# Fitting an antibody Fv to a glycine-rich loop

A run of glycines gives an antibody almost no side chains to grip, so recognition has to come from the backbone and whatever surrounds it. This site, on a molybdopterin converting factor from Planctomycetia, posed that problem: a glycine-rich loop lay between polar residues and a phenylalanine, with strands and a helix nearby.

Target sequence: MKILVINNDGGGFADYVDVADGTTVAQLFERQIGATKPSHYLIRVNRQPCPADQVLREGDRISITPTKIEGAKS

Starting Fv: VH: QVQLVQSGAEVKKPGASVKLSCKASGYTFTRYNIHWVRQAPGQSLEWLGWIKPKNGKTQYSQKFQDRVTITRDTSARTSYMELSSLRSGDTAVYFCARGDLSTYLFALAYWGKGTLVTVSS VL: DIQMTQSPDSLAVSLGERATINCKSSQSLYQDDIERNLLAWYQQKPGQPPKVLIYWGSNRASGVPDRFSASGSGTDFTLTISSLQAADVAVYYCHQAQRGPWTFGQGTKVEIK

Predicted structure:
Amino acid sequence: MKILVINNDGGGFADYVDVADGTTVAQLFERQIGATKPSHYLIRVNRQPCPADQVLREGDRISITPTKIEGAKS
Amino acid sequence: QVQLVQSGAEVKKPGASVKLSCKASGYTFTRYNIHWVRQAPGQSLEWLGWIKPKNGKTQYSQKFQDRVTITRDTSARTSYMELSSLRSGDTAVYFCARGDLSTYLFALAYWGKGTLVTVSS
Amino acid sequence: DIQMTQSPDSLAVSLGERATINCKSSQSLYQDDIERNLLAWYQQKPGQPPKVLIYWGSNRASGVPDRFSASGSGTDFTLTISSLQAADVAVYYCHQAQRGPWTFGQGTKVEIK
Repeated sequence: MKILVINNDGGGFADYVDVADGTTVAQLFERQIGATKPSHYLIRVNRQPCPADQVLREGDRISITPTKIEGAKS
Repeated sequence: QVQLVQSGAEVKKPGASVKLSCKASGYTFTRYNIHWVRQAPGQSLEWLGWIKPKNGKTQYSQKFQDRVTITRDTSARTSYMELSSLRSGDTAVYFCARGDLSTYLFALAYWGKGTLVTVSS
Repeated sequence: DIQMTQSPDSLAVSLGERATINCKSSQSLYQDDIERNLLAWYQQKPGQPPKVLIYWGSNRASGVPDRFSASGSGTDFTLTISSLQAADVAVYYCHQAQRGPWTFGQGTKVEIK
């Protein structure tokens, strides 16, 4: 199925992503952002906050927005 | 202070490959996506793809996805773009560019000076 | 893919006069999740990389003179230079970031008449 991902991390990029049926919000977040703390991000499905175990559906839109700036590193 | 320093001009024959570099400085390299964009002489800008340096995730323009590879070396703070099976239509200036989290979301605020690649027989 | 079409391809304007560049997209650029049009304008002078002028359809980038303004929503966008200066001679590109692949207009060359 196709999910619209609006990834505001890294300067922003949005596009459709193919995922397997049964993919959860947490699984998609890890694919998009990588191994990091979800608590540093605002995650919404169809503009609503969502639990991490929510299963994505065809035509869903997920937005991922960083809420914290990591400490200064090169 | 943000800088994207690109490698020098290249001359290639048809069928060869080229690998270009883009060294970043003045910011946290892993925080910002790097985009690669080219411009043929007298023509518009053409997006090739992007990389997330934090995890190496890429997305390519479908037009180029069988010939382009974008990579990074986080310890060197450098992104690379390799284009294979070169043809004369690949003659262009190749830019790397970076977005910005706070002001220019979904725009390219910082650009390298570009690298001219000439493909001639 | 989202096609971006600029008009005109070239424009000659007298110093101090208004220059107007139009950009049309084949699909809406309004992203309702962030409530912004994902449209940017760039200026490019010979031998230089593009320079961002406008982001989110109408927001002027830092250091860009206020004679540059932009408007529009959805599929129709306009860049205006209210009083053309010699330093404004360049090629101008619109750019959509609503969907991959990112696409640019064909460019509009602005010259002094």

All structures and binding outcomes here were computed predictions, and none was measured experimentally. Residues were numbered sequentially along each chain, rather than by an antibody convention. Each variant carried one change and was compared with the template, the best design up to that point.

## Heavy-chain N55Y

Heavy-chain Asn55, in CDR-H2, only grazed target Gln32, Ile33 and Gly34. In complex with the target, N55Y was predicted to be affinity-neutral, and the template stayed. The tyrosine lay against Ile33 and Gly34, while light-chain Asp33 gained packing with target Arg61. The end of the helix apparently had room for a ring but offered little in return.

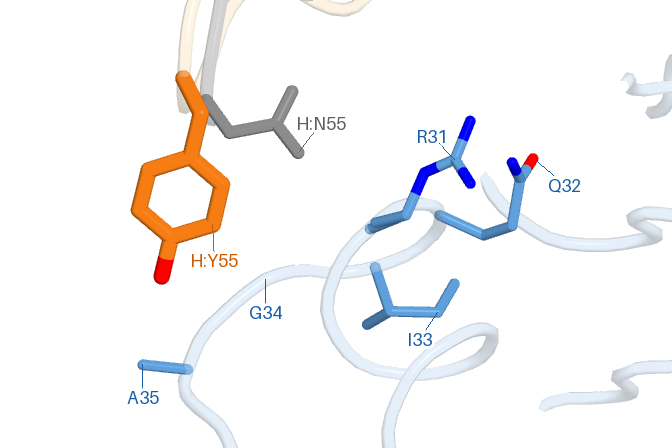
Heavy-chain N55Y near target Gln32, Ile33 and Gly34, with the old side chain gray, the new one orange and target residues blue. These views use one predicted model apiece and draw its polar contacts as dashes; the text goes by what most predictions agree on, which may be fewer bonds.

## Heavy-chain N33L

Heavy-chain Asn33, in CDR-H1, rested on target Gly10, and their backbones shared a hydrogen bond. Next to the template, N33L was predicted to bind far worse and was dropped. The complex could not be placed reliably, so its contacts were unknown. Leucine is close to asparagine in size, which suggested that the polar amide mattered beside exposed loop backbone.

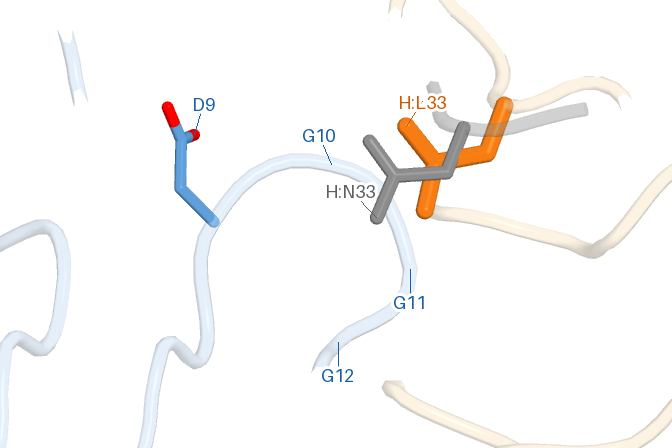
Heavy-chain N33L beside target Asp9 through Gly12.

## Heavy-chain F106M

Heavy-chain Phe106, in CDR-H3, made a backbone hydrogen bond with target Gly11 and covered Gly12 and Phe13. When F106M was modeled, the complex was strongly destabilized, and the change was discarded. Methionine held no consistent contact. Heavy-chain Leu105 lost target Gly11, light-chain Asp33 lost target Ile6, and heavy-chain Tyr104 now met target Thr65 and Pro66. The pose seemed to have shifted without a flat ring to seat on the loop.

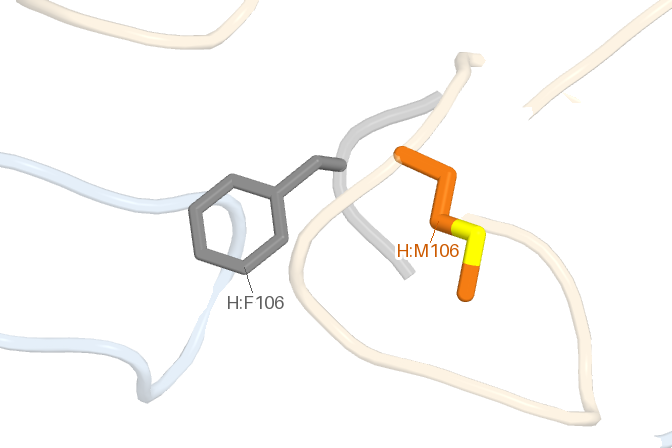
Heavy-chain F106M, with the earlier binder superimposed on the variant's pose.

## Light-chain G100W

Light-chain Gly100, in CDR-L3, paired its backbone with that of target Ala14. G100W was computed to reduce affinity sharply and was not kept. No trustworthy pose emerged. Backbone pairing needs a close approach, which an indole may have blocked, or the CDR may have needed a conformation that glycine adopts most easily.

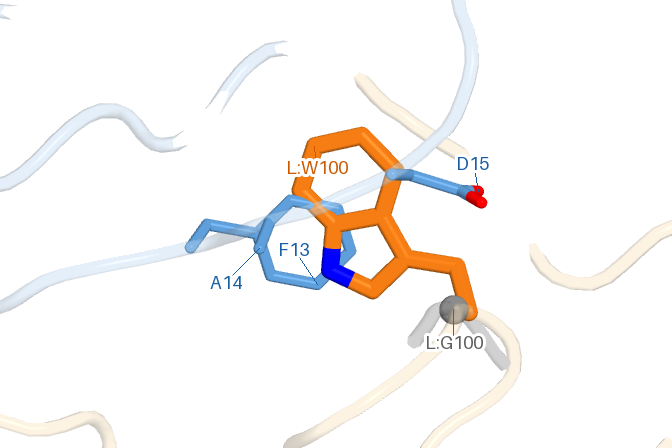
Light-chain G100W superimposed on the template's pose, beside target Phe13, Ala14 and Asp15.

## Heavy-chain F106Y

F106Y added a hydroxyl to heavy-chain Phe106, which lay along target Gly11, Gly12 and Phe13. The variant was predicted to bind better than the template and replaced it. Tyrosine kept the packing and backbone bond and added a hydrogen bond to target Asn8. Light-chain Asp33 also gained hydrogen bonds to target Asn8 and Ser63. The hydroxyl probably tied the ring into a polar network at the loop's edge.

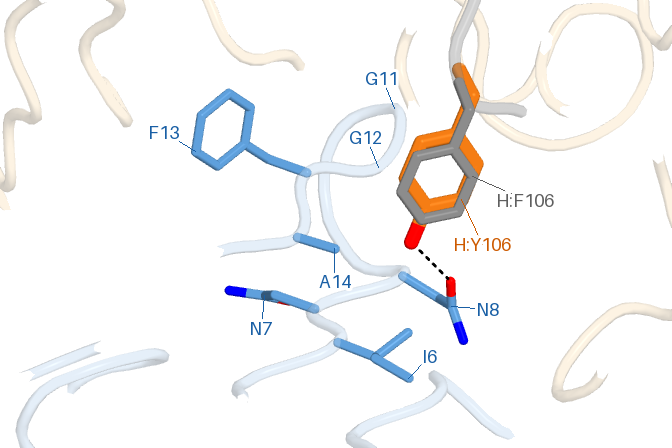
Heavy-chain F106Y among target Asn8, Gly11, Gly12 and Phe13.

## Heavy-chain Y32P

Heavy-chain Tyr32, in CDR-H1, made only glancing contact with target Gly10. With Y32P modeled, the stability of the complex was essentially unaffected, and the template was retained. Proline brushed Gly10 just as lightly, suggesting that the aromatic ring had contributed little.

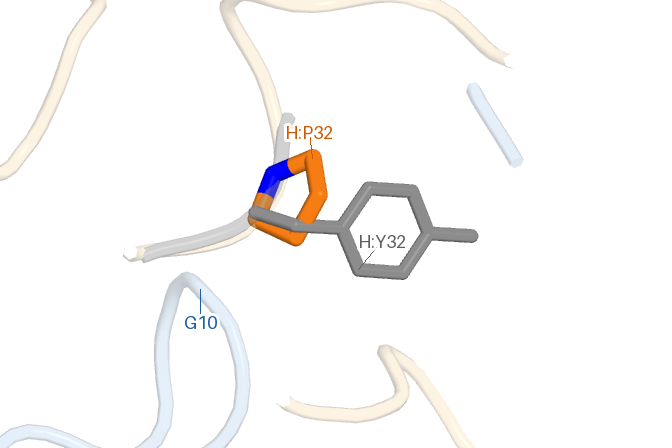
Heavy-chain Y32P near target Gly10.

## Heavy-chain K54R

Heavy-chain Lys54, in CDR-H2, skimmed target Ile33, Thr36 and Tyr41. K54R was predicted to be an affinity-neutral change and was not adopted. Arginine formed a salt bridge with target Asp9 and a hydrogen bond to the Ile33 backbone. Heavy-chain Lys52 already paired with Asp9, so the new bonds may only have repaid the cost of desolvating and ordering the arginine.

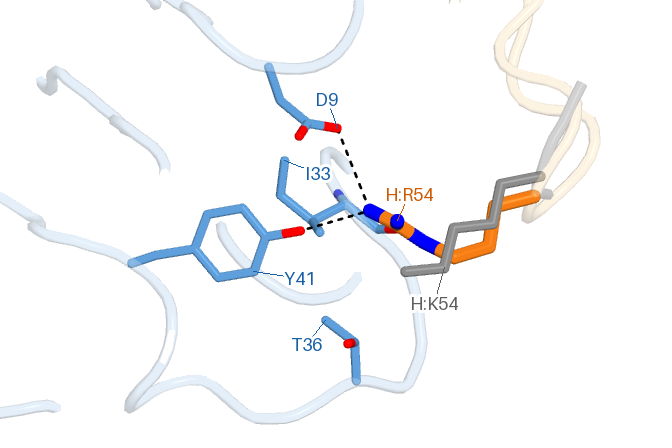
Heavy-chain K54R among target Asp9, Ile33, Thr36 and Tyr41.

## Heavy-chain K57Y

Heavy-chain Lys57, in CDR-H2, leaned on Gln32 of the target helix. Against the template, K57Y bound better in the prediction and became the new template, joining F106Y. Tyrosine packed against target Arg31 and Gln32 and hydrogen-bonded to Gln32. Heavy-chain His35 gained contact with target Phe13, while heavy-chain Gln59 lost its hydrogen bond to target Asp15. The ring likely gave these long side chains a broad surface to rest on, and it removed a positive charge near Arg31.

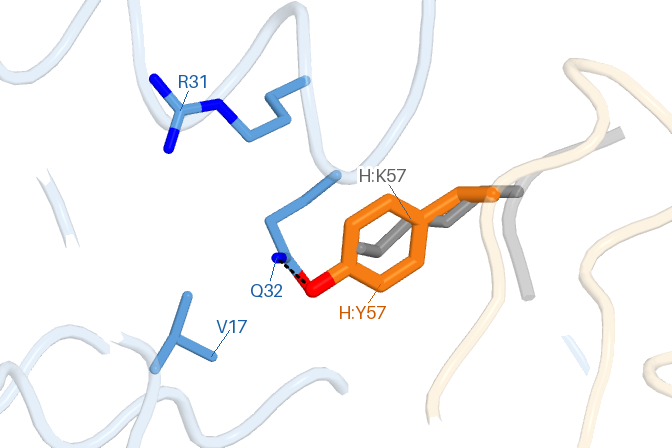
Heavy-chain K57Y beside target Val17, Arg31 and Gln32.

## Heavy-chain S102D

Heavy-chain Ser102, in CDR-H3, had no persistent partner on the target. Modeling S102D left the complex about as stable, so serine stayed. Aspartate came just within reach of target Ile69, Lys73 and Ser74 but formed no salt bridge, perhaps because this terminal stretch was mobile. Heavy-chain Tyr106 gained packing with target Asn8, and heavy-chain His35 lost target Phe13.

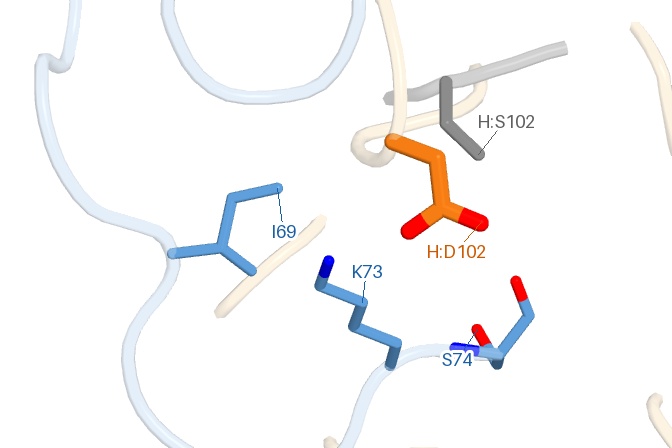
Heavy-chain S102D near target Ile69, Lys73 and Ser74.

## Heavy-chain Y106L

Heavy-chain Tyr106 hydrogen-bonded to target Asn8 and the Gly11 backbone and covered Gly12 and Phe13. Y106L was predicted to reduce affinity and was set aside. Leucine kept the backbone bond and the Gly12 contact but lost Asn8 and Phe13, and light-chain Asp33 lost target Ile6. Together with the methionine result, this suggested that hydrophobicity alone was insufficient and that the position needed a ring's shape and reach.

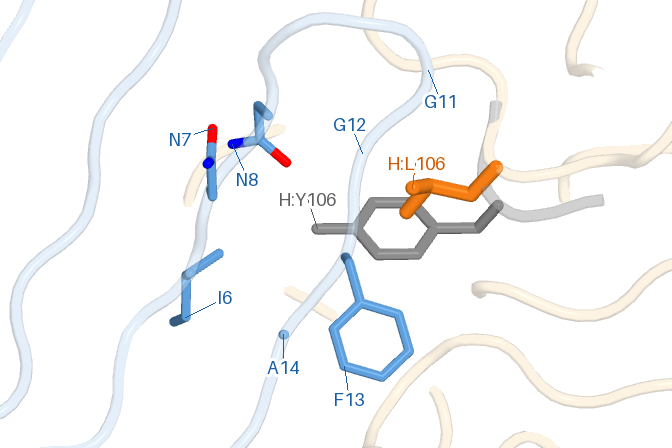
Heavy-chain Y106L among target Asn8, Gly11, Gly12 and Phe13.

## Heavy-chain R31F

Heavy-chain Arg31, in CDR-H1, had contacted target Glu70 in the starting design but now only grazed Gly10. R31F was expected to bind about as well as the template, which was kept. Phenylalanine settled against Glu70, and heavy-chain His35 lost target Phe13. Neither a charge nor a ring seemed to matter much at this edge.

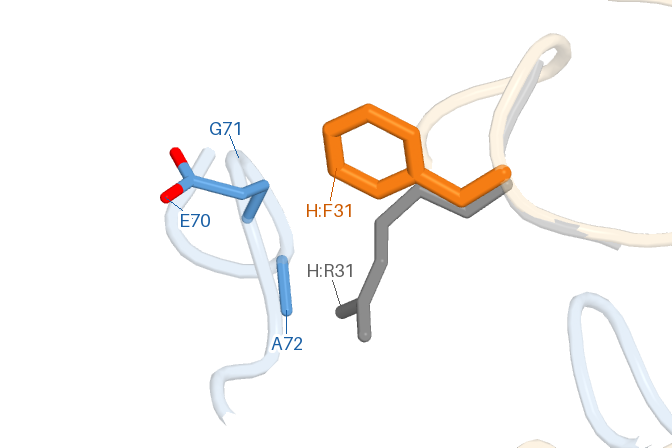
Heavy-chain R31F near target Glu70, Gly71 and Ala72.

## Heavy-chain Q59V

Heavy-chain Gln59, in CDR-H2, bordered the ring of target Phe13. When Q59V was modeled, stability was about the same, and the template stood. Valine still touched Phe13, although heavy-chain His35 no longer did. With the bond to target Asp15 already gone, simple packing was probably all this position supplied.

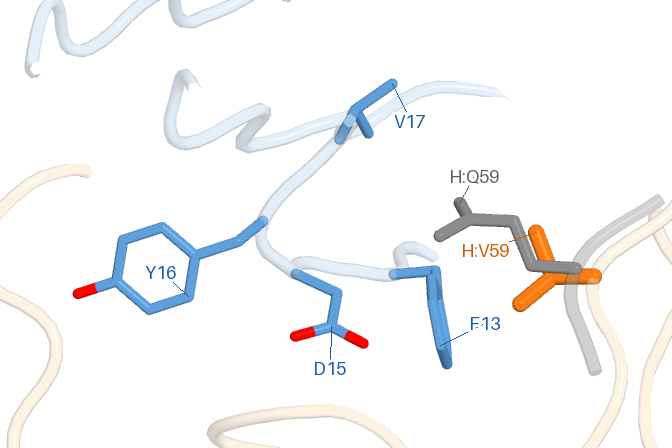
Heavy-chain Q59V beside target Phe13, Asp15, Tyr16 and Val17.

## Heavy-chain Y32D

Y32D put an acid in place of heavy-chain Tyr32, which lightly touched target Gly10. The change was computed to be affinity-neutral and was not carried forward. Aspartate stayed just as marginal, while heavy-chain Lys54 gained a hydrogen bond to target Tyr41 and heavy-chain Leu101 met target Asp9. Tolerance of both proline and aspartate implied that the target sensed little of this side chain.

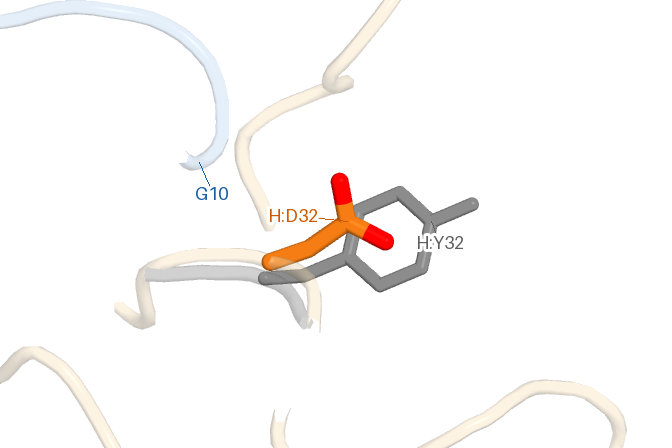
Heavy-chain Y32D near target Gly10.

## Heavy-chain Y57S

Heavy-chain Tyr57 lay against target Arg31 and Gln32 and hydrogen-bonded to the latter. Compared with the template, Y57S was predicted to bind worse, so tyrosine remained. Serine made no lasting contact, and the return of the bond between heavy-chain Gln59 and target Asp15 did not compensate. Serine is also uncharged and carries a hydroxyl, so tyrosine's advantage probably depended on its reach and packing surface.

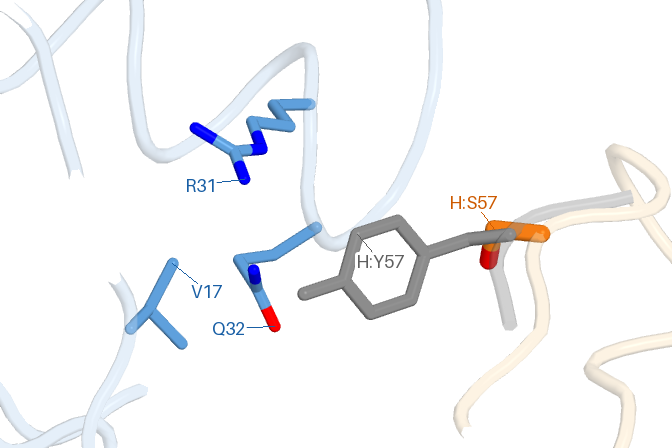
Heavy-chain Y57S near target Val17, Arg31 and Gln32.

## Heavy-chain L105F

Heavy-chain Leu105, in CDR-H3, sat against target Gly11. The modeled L105F complex was about as stable as the template's, and leucine was kept. Phenylalanine made only faint contact with Gly11. The glycine presumably offered no pocket for the extra bulk to fill.

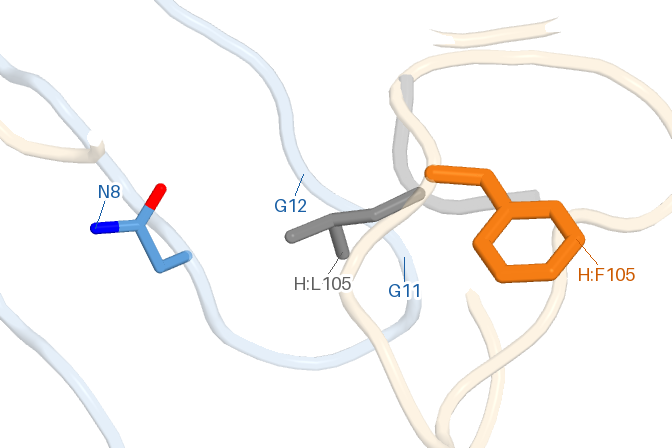
Heavy-chain L105F near target Asn8, Gly11 and Gly12.

## Light-chain D32E

Light-chain Asp32, in CDR-L1, formed salt bridges with target Arg47 and Arg61. D32E was predicted to leave affinity about the same and was not taken up. Glutamate kept the Arg47 bridge but lost Arg61. Having an acid near this basic patch may have mattered more than its exact pairing, although no uncharged residue was tried.

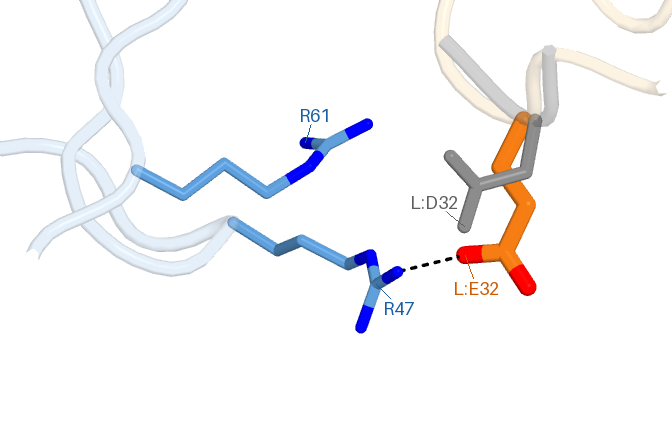
Light-chain D32E beside target Arg47 and Arg61.

## Light-chain W102M

Light-chain Trp102, in CDR-L3, lined the pocket around target Phe13. Next to the template, W102M bound about equally well in the prediction, and tryptophan stayed. Methionine kept the Phe13 contact, while heavy-chain His35 lost it. A flexible nonpolar side chain apparently sufficed here, perhaps because heavy-chain Trp47 and Trp50 still supplied aromatic walls.

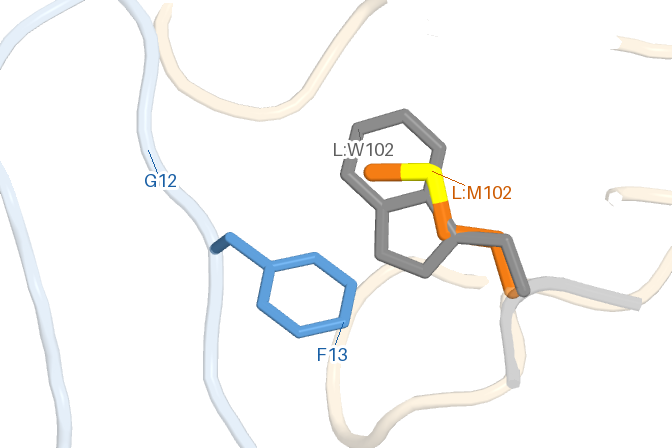
Light-chain W102M beside target Gly12 and Phe13.

## Heavy-chain N33Y

In this template, heavy-chain Asn33 hydrogen-bonded to the backbone of target Asp9 and Gly10, in addition to its packing and backbone pairing with Gly10. When N33Y was modeled, the complex was severely destabilized, and the change was dropped. Tyrosine kept the pairing and packing and reached target Asn7, but lost the amide's bonds.

Heavy-chain Lys52 traded its salt bridge with target Asp9 for bonds to the Gln32 and Ile33 backbone, and heavy-chain Tyr106 gained one to the target Asn7 backbone. Heavy-chain Tyr57 lost its packing on target Gln32, and heavy-chain Gln59 lost target Phe13. Taken with leucine, this suggested that the loop needed a compact polar partner here, with tyrosine's bulk also disturbing CDR-H2.

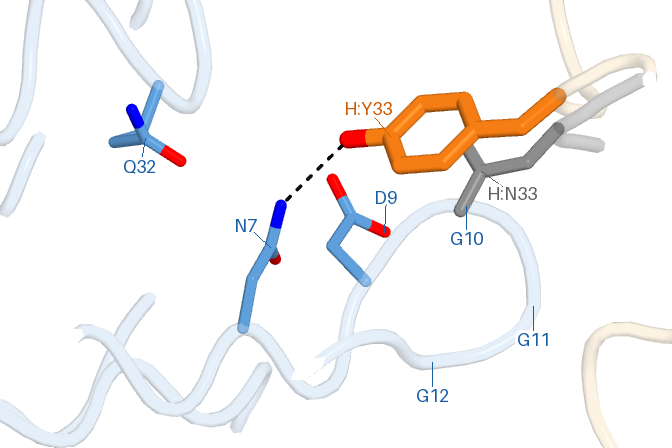
Heavy-chain N33Y among target Asn7, Asp9, Gly10 and Gln32.

## The resulting design and what the target favored

The best design carried heavy-chain F106Y and K57Y. It was predicted to bind far better than the starting Fv, with a confidently modeled interface.

Final Fv: VH: QVQLVQSGAEVKKPGASVKLSCKASGYTFTRYNIHWVRQAPGQSLEWLGWIKPKNGYTQYSQKFQDRVTITRDTSARTSYMELSSLRSGDTAVYFCARGDLSTYLYALAYWGKGTLVTVSS VL: DIQMTQSPDSLAVSLGERATINCKSSQSLYQDDIERNLLAWYQQKPGQPPKVLIYWGSNRASGVPDRFSASGSGTDFTLTISSLQAADVAVYYCHQAQRGPWTFGQGTKVEIK

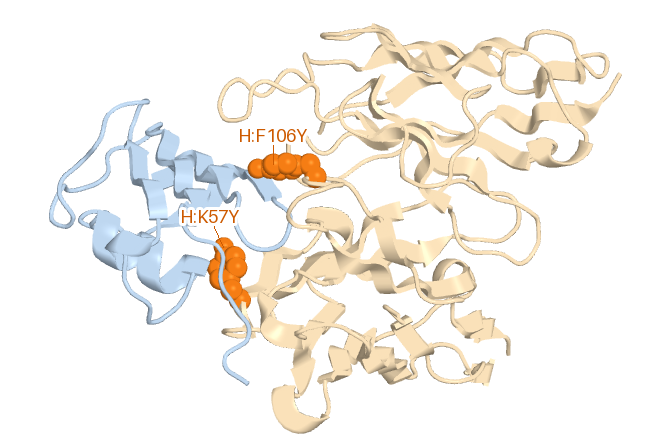
The final complex, with the target pale blue, the binder pale orange and the side chains that differ from the start as orange spheres.

The predictions favored a binder that gripped the target's backbone closely, with a compact amide at heavy-chain 33 for Asp9 and Gly10 and glycine at light-chain 100 against Ala14. They favored an aromatic ring at heavy-chain 106 across Gly12 and Phe13, preferably tyrosine to reach Asn8, and another tyrosine at heavy-chain 57 against the helix at Arg31 and Gln32.

Around these anchors, heavy-chain Trp47 and Trp50 and light-chain Trp102 enclosed target Phe13. Heavy-chain Lys52 paired with target Asp9, and light-chain Asp32 faced target Arg47 and Arg61. Of these supporting residues, only the light-chain pair was varied, and each tolerated a chemically related replacement.

The predictions argued against leucine or tyrosine at heavy-chain 33, tryptophan at light-chain 100, aliphatic side chains at heavy-chain 106 and shrinking heavy-chain 57 to serine. Changes at heavy-chain 31, 32, 54, 55, 59, 102 and 105 made little predicted difference, even when they added contacts.